# Sequence changes in a nanobody against an iron-containing redox enzyme family protein

The target was an iron-containing redox enzyme family protein from *Sessilibacter corallicola*, possibly one domain of it. The binder was a nanobody (VHH).

Target sequence: MAETAFIDELNVLVKNRWESIYKGAFFTYIGENQMDKDLYASFMYELYHYTRHNSINQAVAANATSPEDRGLLKFAYKHALEELGHENMVLADLKRVGVDPDVVVESLPLPPTNALTAFIYQTALNQGAKARLGYSFWAEDCYGYIDGLLTKIRTDLQLVDKDMSFFVAHSTIDEKHSEEVEEAIAGFVHTKEEMQAVAQVADTTLYLTGKLLDESLSRYLSGWSPKYLSSVDKAA

Starting nanobody: EVQLQASGGGLVQAGGSLRLSCAASRSLLDLYQTGWYRQAPGKQRELVASISNSGKTNYPDSVKGRFAISRDNAENTVYLQMNSLKPEDTAVYYCNTLTFPFRSFWGQGTQVTVSS

Predicted starting complex, target first:
């Protein structure tokens, strides 16, 4: 089927982009060094900043989608609802390592994180839920690509599953969501133009995710640290 | 995929030494990092020593100066030399590697028991 061939093409594209990301500064650094709390916080700030938009930009995508694509609309509504509030898990995980979550909420995202969220909103607004499937395609199926990162978080920081609630929740949810994304692509992405848009969105959003990781490392190496809670603040 | 074969564990008196070996099924030069971890009963698995592709080593303070990681690229084997062993070093020791595309693979554990 042409849809099966397209899924295979997307898998190759995503794999090739991950290979480029692994050669970048972030993954090179954590392959050579132990991760500390400051580096963990640096990229987790950015994770908060782009994931806090996922529910809303999915709703924007639904609004821009043809009402005749009823199954795609149901997908978008369901995923928007299921993503709502997931950024609070990132804040909770940061608090578990002693970071003040109020400062995270008040912080500004790094330029690549701004570019990623702007690109997803523009995609959602102008192209609807079909094109946005490109973002979901890799984002809901990334755990095979970040397993080594999760190992380092667990072992370098001595964290357990309850300390990593965002990643644990998403390892389970993402498997089910990954199947639903592939079904939506097969069911609703048919023309060459639609396929090109999905592929471009997948590649661009993953590229920018790699850049925000690299920039979060640069921030850390310049001497940045998050604000940590005092003993009095932690009791509250 | 990478298979890791760990060996060299055993029973040793406090102050003694052991050498652990971890043979990898492919070239160590194709891996980001290879290392040793340990887990005592009721405790979390913790890093003991790691060696990166470039040869950089990392140790936690609890073993620094007593343990040394090394590698033999021709034999695709990583070694952990454990000296001045203490009863607190008693644990199951695991070999781990980080591969391209940054995935984690674990060998089977080998028991190290340090008697007082």
């Amino acid at each position: 089927m042409a849809e099966t061939a397209f899924i295979d093409e997307l898998n190759v594209l995503v794999k090739n982009r991950w290979e480029s990301i692994y050669k970048g500064a972030f993954f090179t650094y954590i392959g050579e060094n132990q991760m500390d709390k400051d580096l963990y916080a640096s990229f987790m700030y950015e994770l908060y900043h782009y994931t806090r938009h996922n529910s809303i930009n999915q709703a924007v995508a639904a609004n821009a989608t043809s009402p005749e694509d009823r199954g795609l609309l149901k997908f978008a509504y369901k995923h928007a609802l299921e993503e709502l509030g997931h950024e609070n898990m990132v804040l909770a995980d940061l608090k578990r390592v002693g970071v003040d979550p109020d400062v995270v909420v008040e912080s500004l995202p790094l330029p690549p994180t701004n570019a990623l969220t702007a690109f997803i909103y523009q995609t959602a607004l102008n192209q609807g839920a079909k094109a946005r499937l490109g973002y979901s395609f890799w984002a809901e199926d990334c755990y095979g690509y970040i397993d080594g990162l999760l190992t380092k978080i667990r072992t370098d920081l001595q964290l357990v599953d309850k300390d990593m609630s965002f990643f644990v929740a998403h390892s389970t949810i993402d498997e089910k969501h990954s199947e639903e994304v592939e079904e939506a692509i097969a069911g609703f992405v048919h023309t060459k133009e639609e396929m090109q848009a999905v592929a471009q969105v997948a590649d661009t959003t993953l590229y920018l995710t790699g850049k925000l990781l690299d920039e979060s490392l640069s921030r850390y190496l310049s001497g940045w640290s998050p604000k940590y809670l005092s003993s009095v603040d932690k009791a509250a | 995929e990478v298979q890791l074969q760990a060996s060299g564990g055993g029973l040793v008196q406090a102050g003694g030494s052991l050498r652990l070996s971890c043979a990898a099924s492919r070239s160590l030069l194709d891996l980001y990092q290879t290392g040793w971890y340990r887990q005592a009963p009721g405790k979390q698995r913790e890093l003991v020593a790691s060696i990166s592709n470039s040869g950089k080593t990392n140790y936690p303070d609890s073993v620094k100066g007593r343990f040394a990681i090394s590698r033999d690229n021709a034999e695709n084997t990583v070694y952990l030399q454990m000296n001045s062993l203490k009863p607190e070093d008693t644990a199951v020791y695991y070999c781990n590697t980080l591969t391209f595309p940054f995935r984690s693979f674990w060998g089977q554990g080998t028991q190290v028991t340090v008697s007082s």

Residues were numbered sequentially along each chain shown, not by an antibody scheme. All structures and binding effects below were computed; none was measured, however plausible they may look.

The starting nanobody sat mainly on target helices. At the centre, F102 of its CDR3 packed against target Y22, F27, I30, G148 and L149, and shared a backbone-backbone hydrogen bond with G148. Around it, F100 and P101 lay against Y22, L98 against G148 and K152, and S104 bonded to D147 and T151. In CDR1, Y32 bonded to the backbone of Y22. In CDR2, S52, S54 and N58 bonded to E32 or its backbone, and K56 to N33. Framework residues Y37, Q44, R45 and L47 completed the contact.

## 1. S54->Y with Y59->E

The takeaway for S54->Y with Y59->E was that predicted binding deteriorated greatly, so the starting design was kept. In that design, S54 hydrogen-bonded to target E32, while Y59 had no steady contact. The new model gave no reliable placement, so the fate of neither site could be read. A bulky tyrosine was probably a poor replacement for the small serine beside E32, though the pair was not separated.

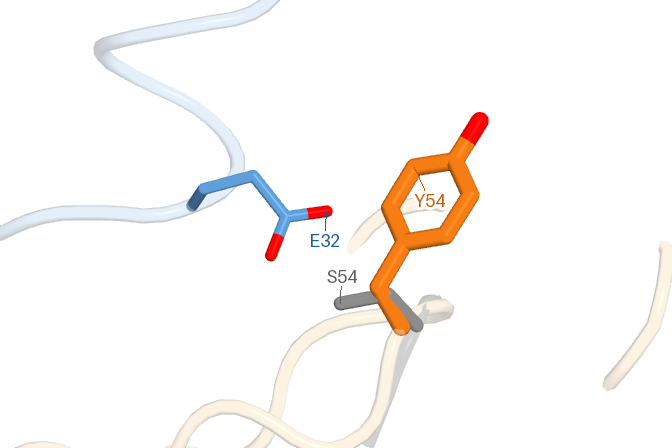
S54->Y near target E32, laid onto the earlier design's pose, with the old side chain gray, the new one orange and the target blue. Here and below, any dashes link polar atoms that lie close in one sampled model; some don't hold up in repeat predictions, and the text doesn't count them.

## 2. Y32->G with R103->T

Taken together, Y32->G and R103->T were predicted to bind the target far less tightly than the best design so far, which was retained. The side chain of Y32 had bonded to the backbone of target Y22, and R103 had only grazed G144, D147 and G148. No dependable pose was obtained for the variant. Glycine has no side chain with which to replace the tyrosine's bond, which may have contributed.

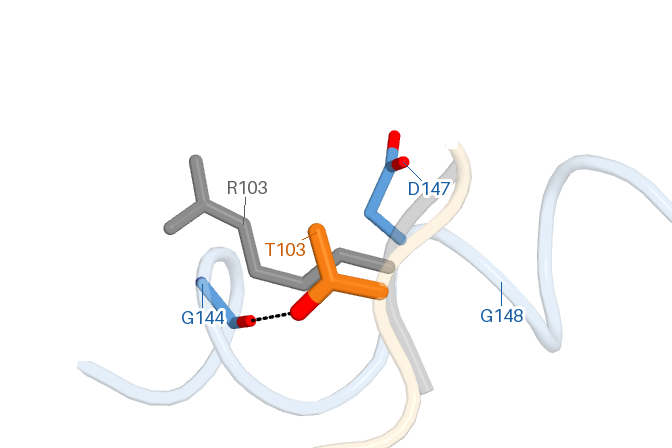
R103->T near target G144, D147 and G148.

## 3. S52->K, F102->T and S104->Y

The modelled complex suggested that S52->K, F102->T and S104->Y together greatly loosened binding, and the starting design stayed in place. S52 had contacted target E32, F102 had filled the central nonpolar patch, and S104 had bonded to D147 and T151. All three contacts became unreadable because the new pose was uncertain. Threonine offers much less nonpolar surface than phenylalanine, a likely but unisolated part of the loss.

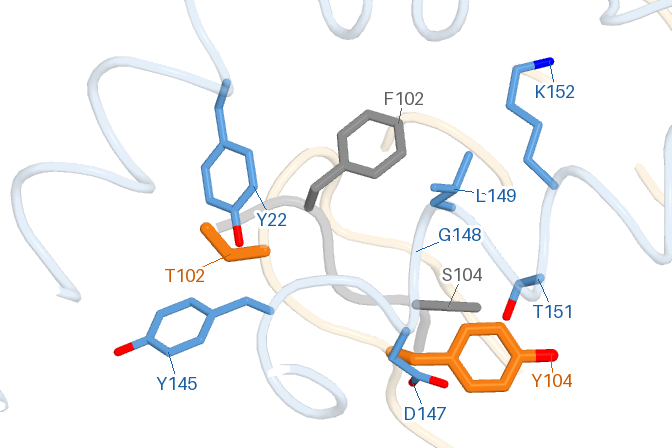
F102->T and S104->Y near target Y22, Y145, D147, G148, L149, T151 and K152.

## 4. L98->E with R103->H

For L98->E with R103->H, the computed verdict was strongly unfavourable, and neither mutation was carried forward. L98 had packed against target G148 and K152, and R103 had lain loosely near G144, D147 and G148. The model could not place the variant with confidence. Glutamate might have paired with K152 by charge, but any such gain evidently did not rescue the candidate. The contacts could not show which mutation did the harm.

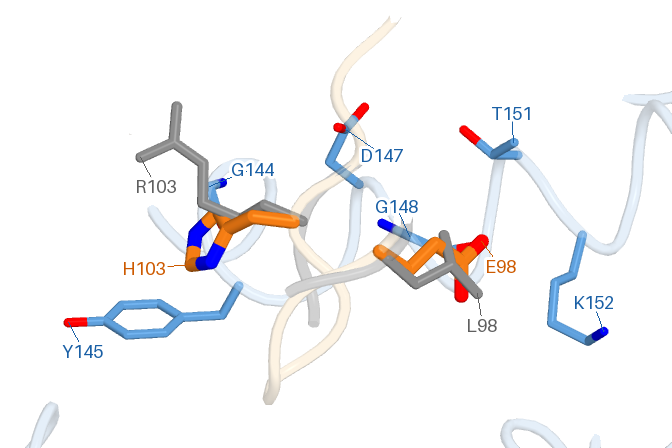
L98->E and R103->H near target G144, Y145, D147, G148, T151 and K152, laid onto the earlier design's pose.

## 5. F100->Y with F102->L

For the variant with F100->Y and F102->L, predicted affinity relative to the best design so far fell sharply; that design was unchanged. F100 had packed against target E19 and Y22, and F102 against Y22, F27, I30, G148 and L149. The binding position was no longer resolved. Leucine is nonpolar but lacks an aromatic ring, so it may have been a weaker partner for Y22 and F27.

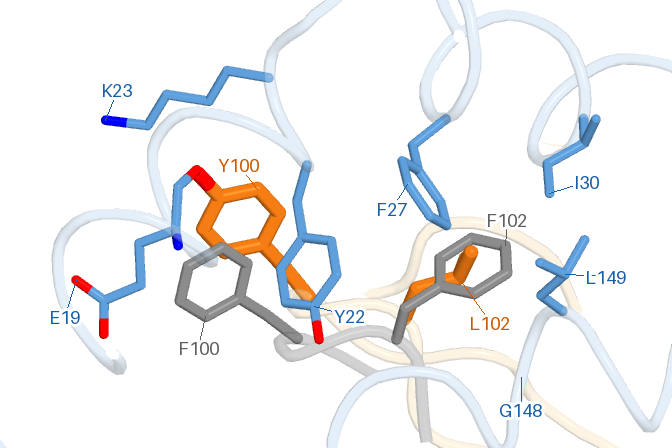
F100->Y and F102->L near target E19, Y22, K23, F27, I30, G148 and L149.

## 6. K56->I, F100->L and S104->A

In silico, the affinity of the variant with K56->I, F100->L and S104->A declined greatly relative to the best design so far, and all three mutations were dropped. K56 had bonded to target N33, F100 had packed against E19 and Y22, and S104 had bonded to D147 and T151. No trustworthy pose followed. Isoleucine and alanine cannot form side-chain hydrogen bonds, which plausibly cost the candidate polar contacts, although F100->L changed at the same time.

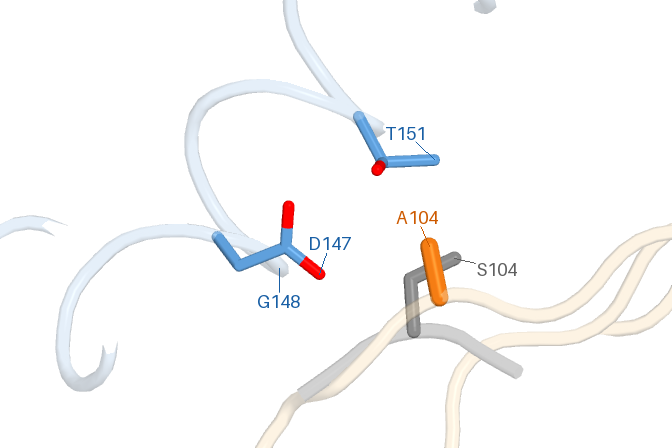
S104->A near target D147, G148 and T151.

## 7. F100->Y, F102->A and R103->K

The takeaway for F100->Y, F102->A and R103->K was a large predicted deterioration in binding, and the starting design remained the reference. F100 and F102 had both packed against target Y22, with F102 also reaching F27, I30, G148 and L149. R103 had touched G144, D147 and G148 only lightly. The new arrangement was too uncertain to interpret. Alanine would leave little side chain to cover the nonpolar patch, a probable contributor even though lysine preserved the positive charge at 103.

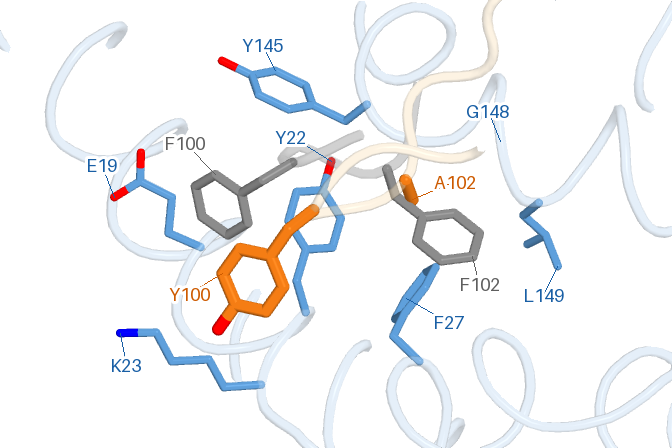
F100->Y, F102->A and R103->K, with F102->A and F100->Y drawn near target E19, Y22, K23, F27, Y145, G148 and L149.

## 8. S52->Q, F100->L and F102->Y

Taken together, S52->Q, F100->L and F102->Y were predicted to bind far less tightly than the best design so far, which was again retained. S52 had contacted target E32, F100 had packed against E19 and Y22, and F102 had occupied the central patch. No firm pose emerged. Tyrosine kept the aromatic ring at 102 but added a polar hydroxyl, which may have suited the nonpolar surroundings poorly; the other two mutations could equally have mattered.

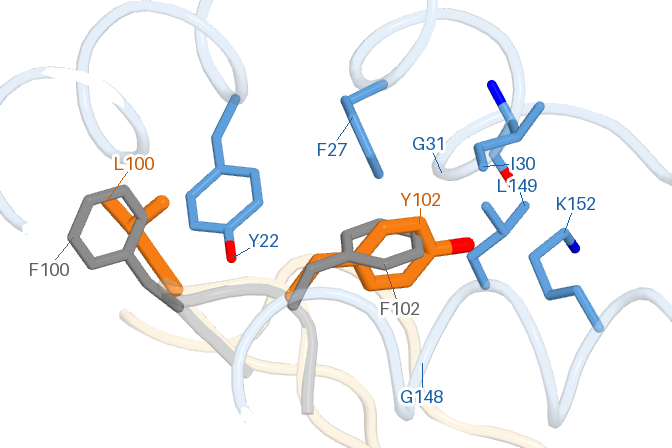
F102->Y and F100->L near target Y22, F27, I30, G31, G148, L149 and K152, laid onto the earlier design's pose.

## 9. S54->D with P101->S

The modelled complex suggested that S54->D with P101->S greatly loosened binding, so the starting residues were kept. S54 had hydrogen-bonded to target E32, and P101 had packed against Y22. The variant's placement was unreliable. Aspartate would have set a negative charge near the acidic E32, a likely source of repulsion, but the effect of P101->S could not be separated here.

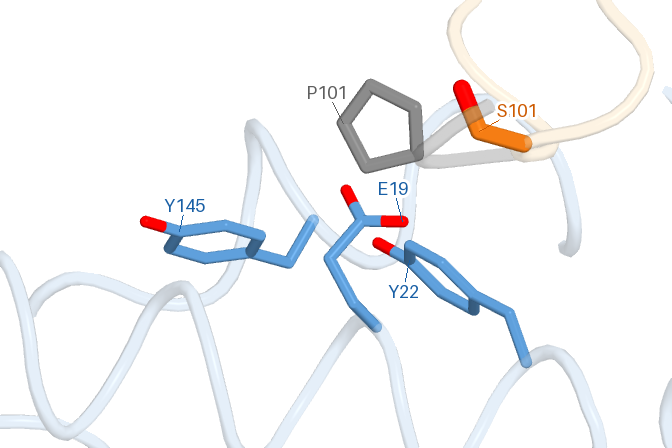
P101->S near target E19, Y22 and Y145.

## 10. F100->Y with P101->K

For F100->Y with P101->K, the computed verdict was neutral: the candidate ranked about level with the best design so far and did not replace it. F100 had packed against target E19 and Y22, but Y100 made no steady contact. P101 had packed against Y22, whereas K101 only brushed E19 and Y22. F102 also lost its contact with L149. These losses did not explain the level result, though they hinted that the edge of CDR3 tolerated change.

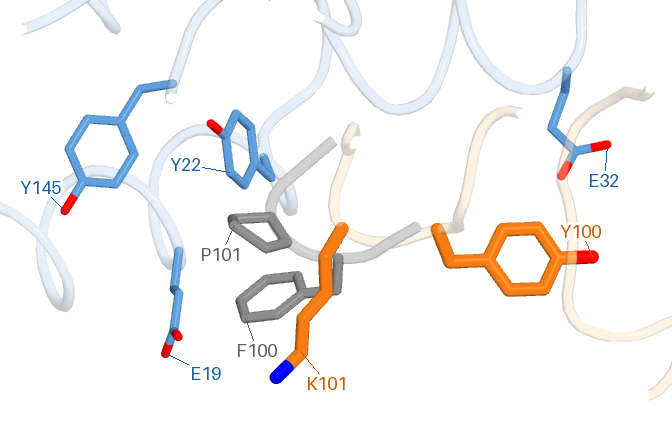
P101->K and F100->Y near target E19, Y22, E32 and Y145.

## 11. Y59->I with L98->W

For the variant with Y59->I and L98->W, predicted affinity relative to the best design so far fell sharply, and neither mutation was adopted. Y59 had made no steady contact, while L98 had packed against target G148 and K152. The model did not settle on a credible pose. Tryptophan is much larger than leucine and may have been too bulky for this position, but the pair left that unproven.

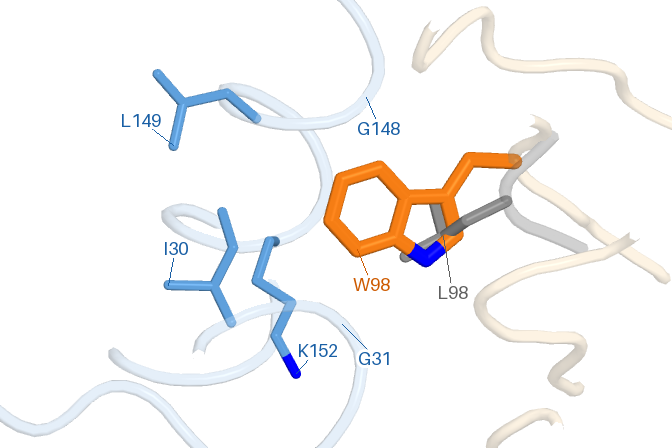
L98->W near target I30, G31, G148, L149 and K152.

## 12. L98->I with P101->E

In silico, the affinity of the variant with L98->I and P101->E declined relative to the best design so far, which still stood. I98 kept the packing of L98 against target G148 and K152. P101 had packed against Y22; E101 instead made a backbone hydrogen bond to it. Y32 gained contacts with F27 and G31. The contacts therefore did not account for the decline, although the negative charge of E101, close to the acidic E19, may have been unhelpful.

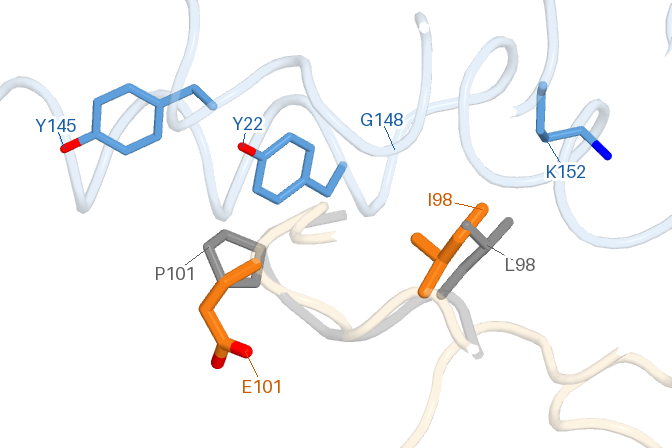
P101->E and L98->I near target Y22, Y145, G148 and K152.

## 13. Y32->R with P101->S

The takeaway for Y32->R with P101->S was that predicted binding improved greatly, and both mutations were carried forward as the new best design. R32 kept the side-chain bond that Y32 had made to the backbone of target Y22, and also packed against G31. P101 had only packed against Y22; S101 retained that packing, added a backbone hydrogen bond to Y22 and bonded to E19. Serine's small polar side chain probably suited E19, but the share owed to each mutation was unknown.

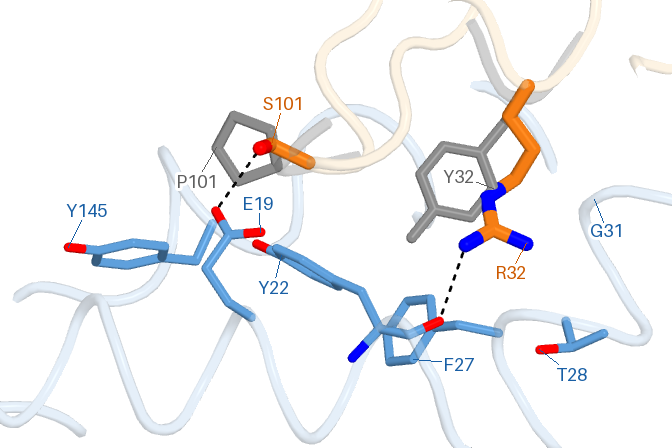
Y32->R and P101->S near target E19, Y22, F27, T28, G31 and Y145.

## 14. S101->N with F102->W

Taken together, S101->N and F102->W were predicted to bind more tightly than the best design so far, and the pair was adopted. N101 kept the backbone hydrogen bond to target Y22 but lost the bond to E19 and the packing. W102 still covered Y22, F27, I30, G31 and G148, exchanged L149 for K152, and kept the backbone pairing with G148. R32 lost its bond to Y22, while L98 gained T151 and S104 packed against D147. The larger aromatic surface of tryptophan was a plausible reason for the gain.

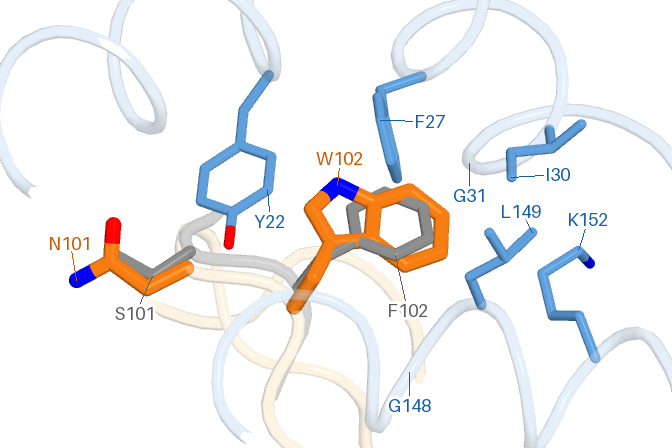
F102->W and S101->N near target Y22, F27, I30, G31, G148, L149 and K152.

## 15. L29->P, S54->K and L98->I

The modelled complex suggested that L29->P, S54->K and L98->I together tightened binding, and all three were carried forward. Position 29 made no steady contact before or after. S54 had bonded to target E32, but K54 touched nothing steadily; I98 kept L98's packing against T151 and K152. The whole pose shifted: Q33 and Y37 gained hydrogen bonds to T155, and L47 left Q34. The improvement may have come from this resettling, since the mutated side chains gained no contacts of their own.

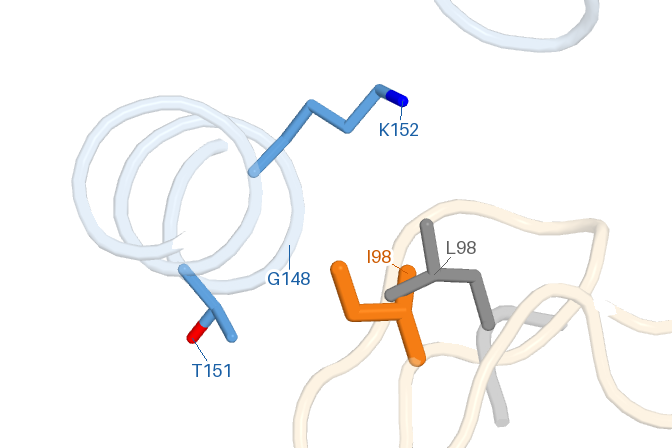
L98->I near target G148, T151 and K152.

## The final design

Candidate 15 was the best design overall and was predicted to bind far better than the starting nanobody. It carried L29->P, Y32->R, S54->K, L98->I, P101->N and F102->W.

Final nanobody: EVQLQASGGGLVQAGGSLRLSCAASRSLPDLRQTGWYRQAPGKQRELVASISNKGKTNYPDSVKGRFAISRDNAENTVYLQMNSLKPEDTAVYYCNTITFNWRSFWGQGTQVTVSS

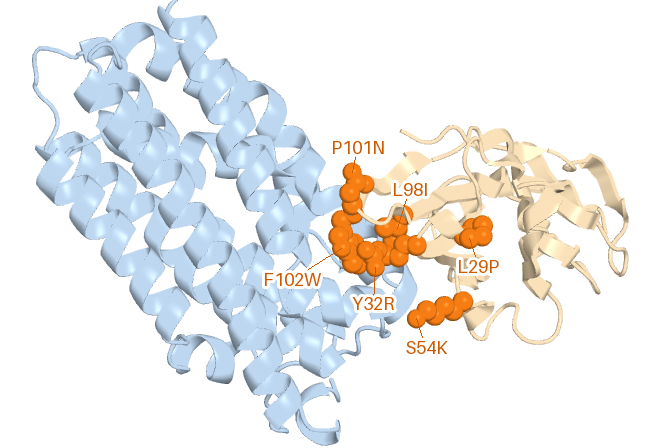
The whole final complex, with the target pale blue, the binder pale orange and the side chains that differ from the start shown as orange spheres.

## What this target wants from a binder

The predictions favoured a large, nonpolar aromatic side chain at binder position 102, over target Y22, F27, I30, G31 and G148. Tryptophan appeared in an improved design, whereas threonine, leucine, alanine and tyrosine appeared only in failures, always with other mutations. Beside it, position 98 favoured a medium-sized nonpolar residue against T151 and K152. Leucine and isoleucine both served in good designs; glutamate and tryptophan accompanied large losses.

Next to the acidic D147, the predictions favoured keeping R103, which formed a salt bridge in the final model, and S104, which bonded to D147 and T151. Every replacement tried at either position coincided with a large loss, though never alone. Arginine at 32 accompanied the largest gain. At 101, small polar residues did well in two improved designs, but serine also appeared in a failure, so its company mattered.

Near target E32, aspartate and tyrosine at position 54 were best avoided, while lysine was tolerated. In the final pose, Q33, Y37, Q44, K56 and N58 supplied polar contacts around Q34, T155, Q158 and K162, and these seemed worth preserving. Because nearly every lesson came from combined mutations, each remains a computed tendency that single changes and experiments would need to test.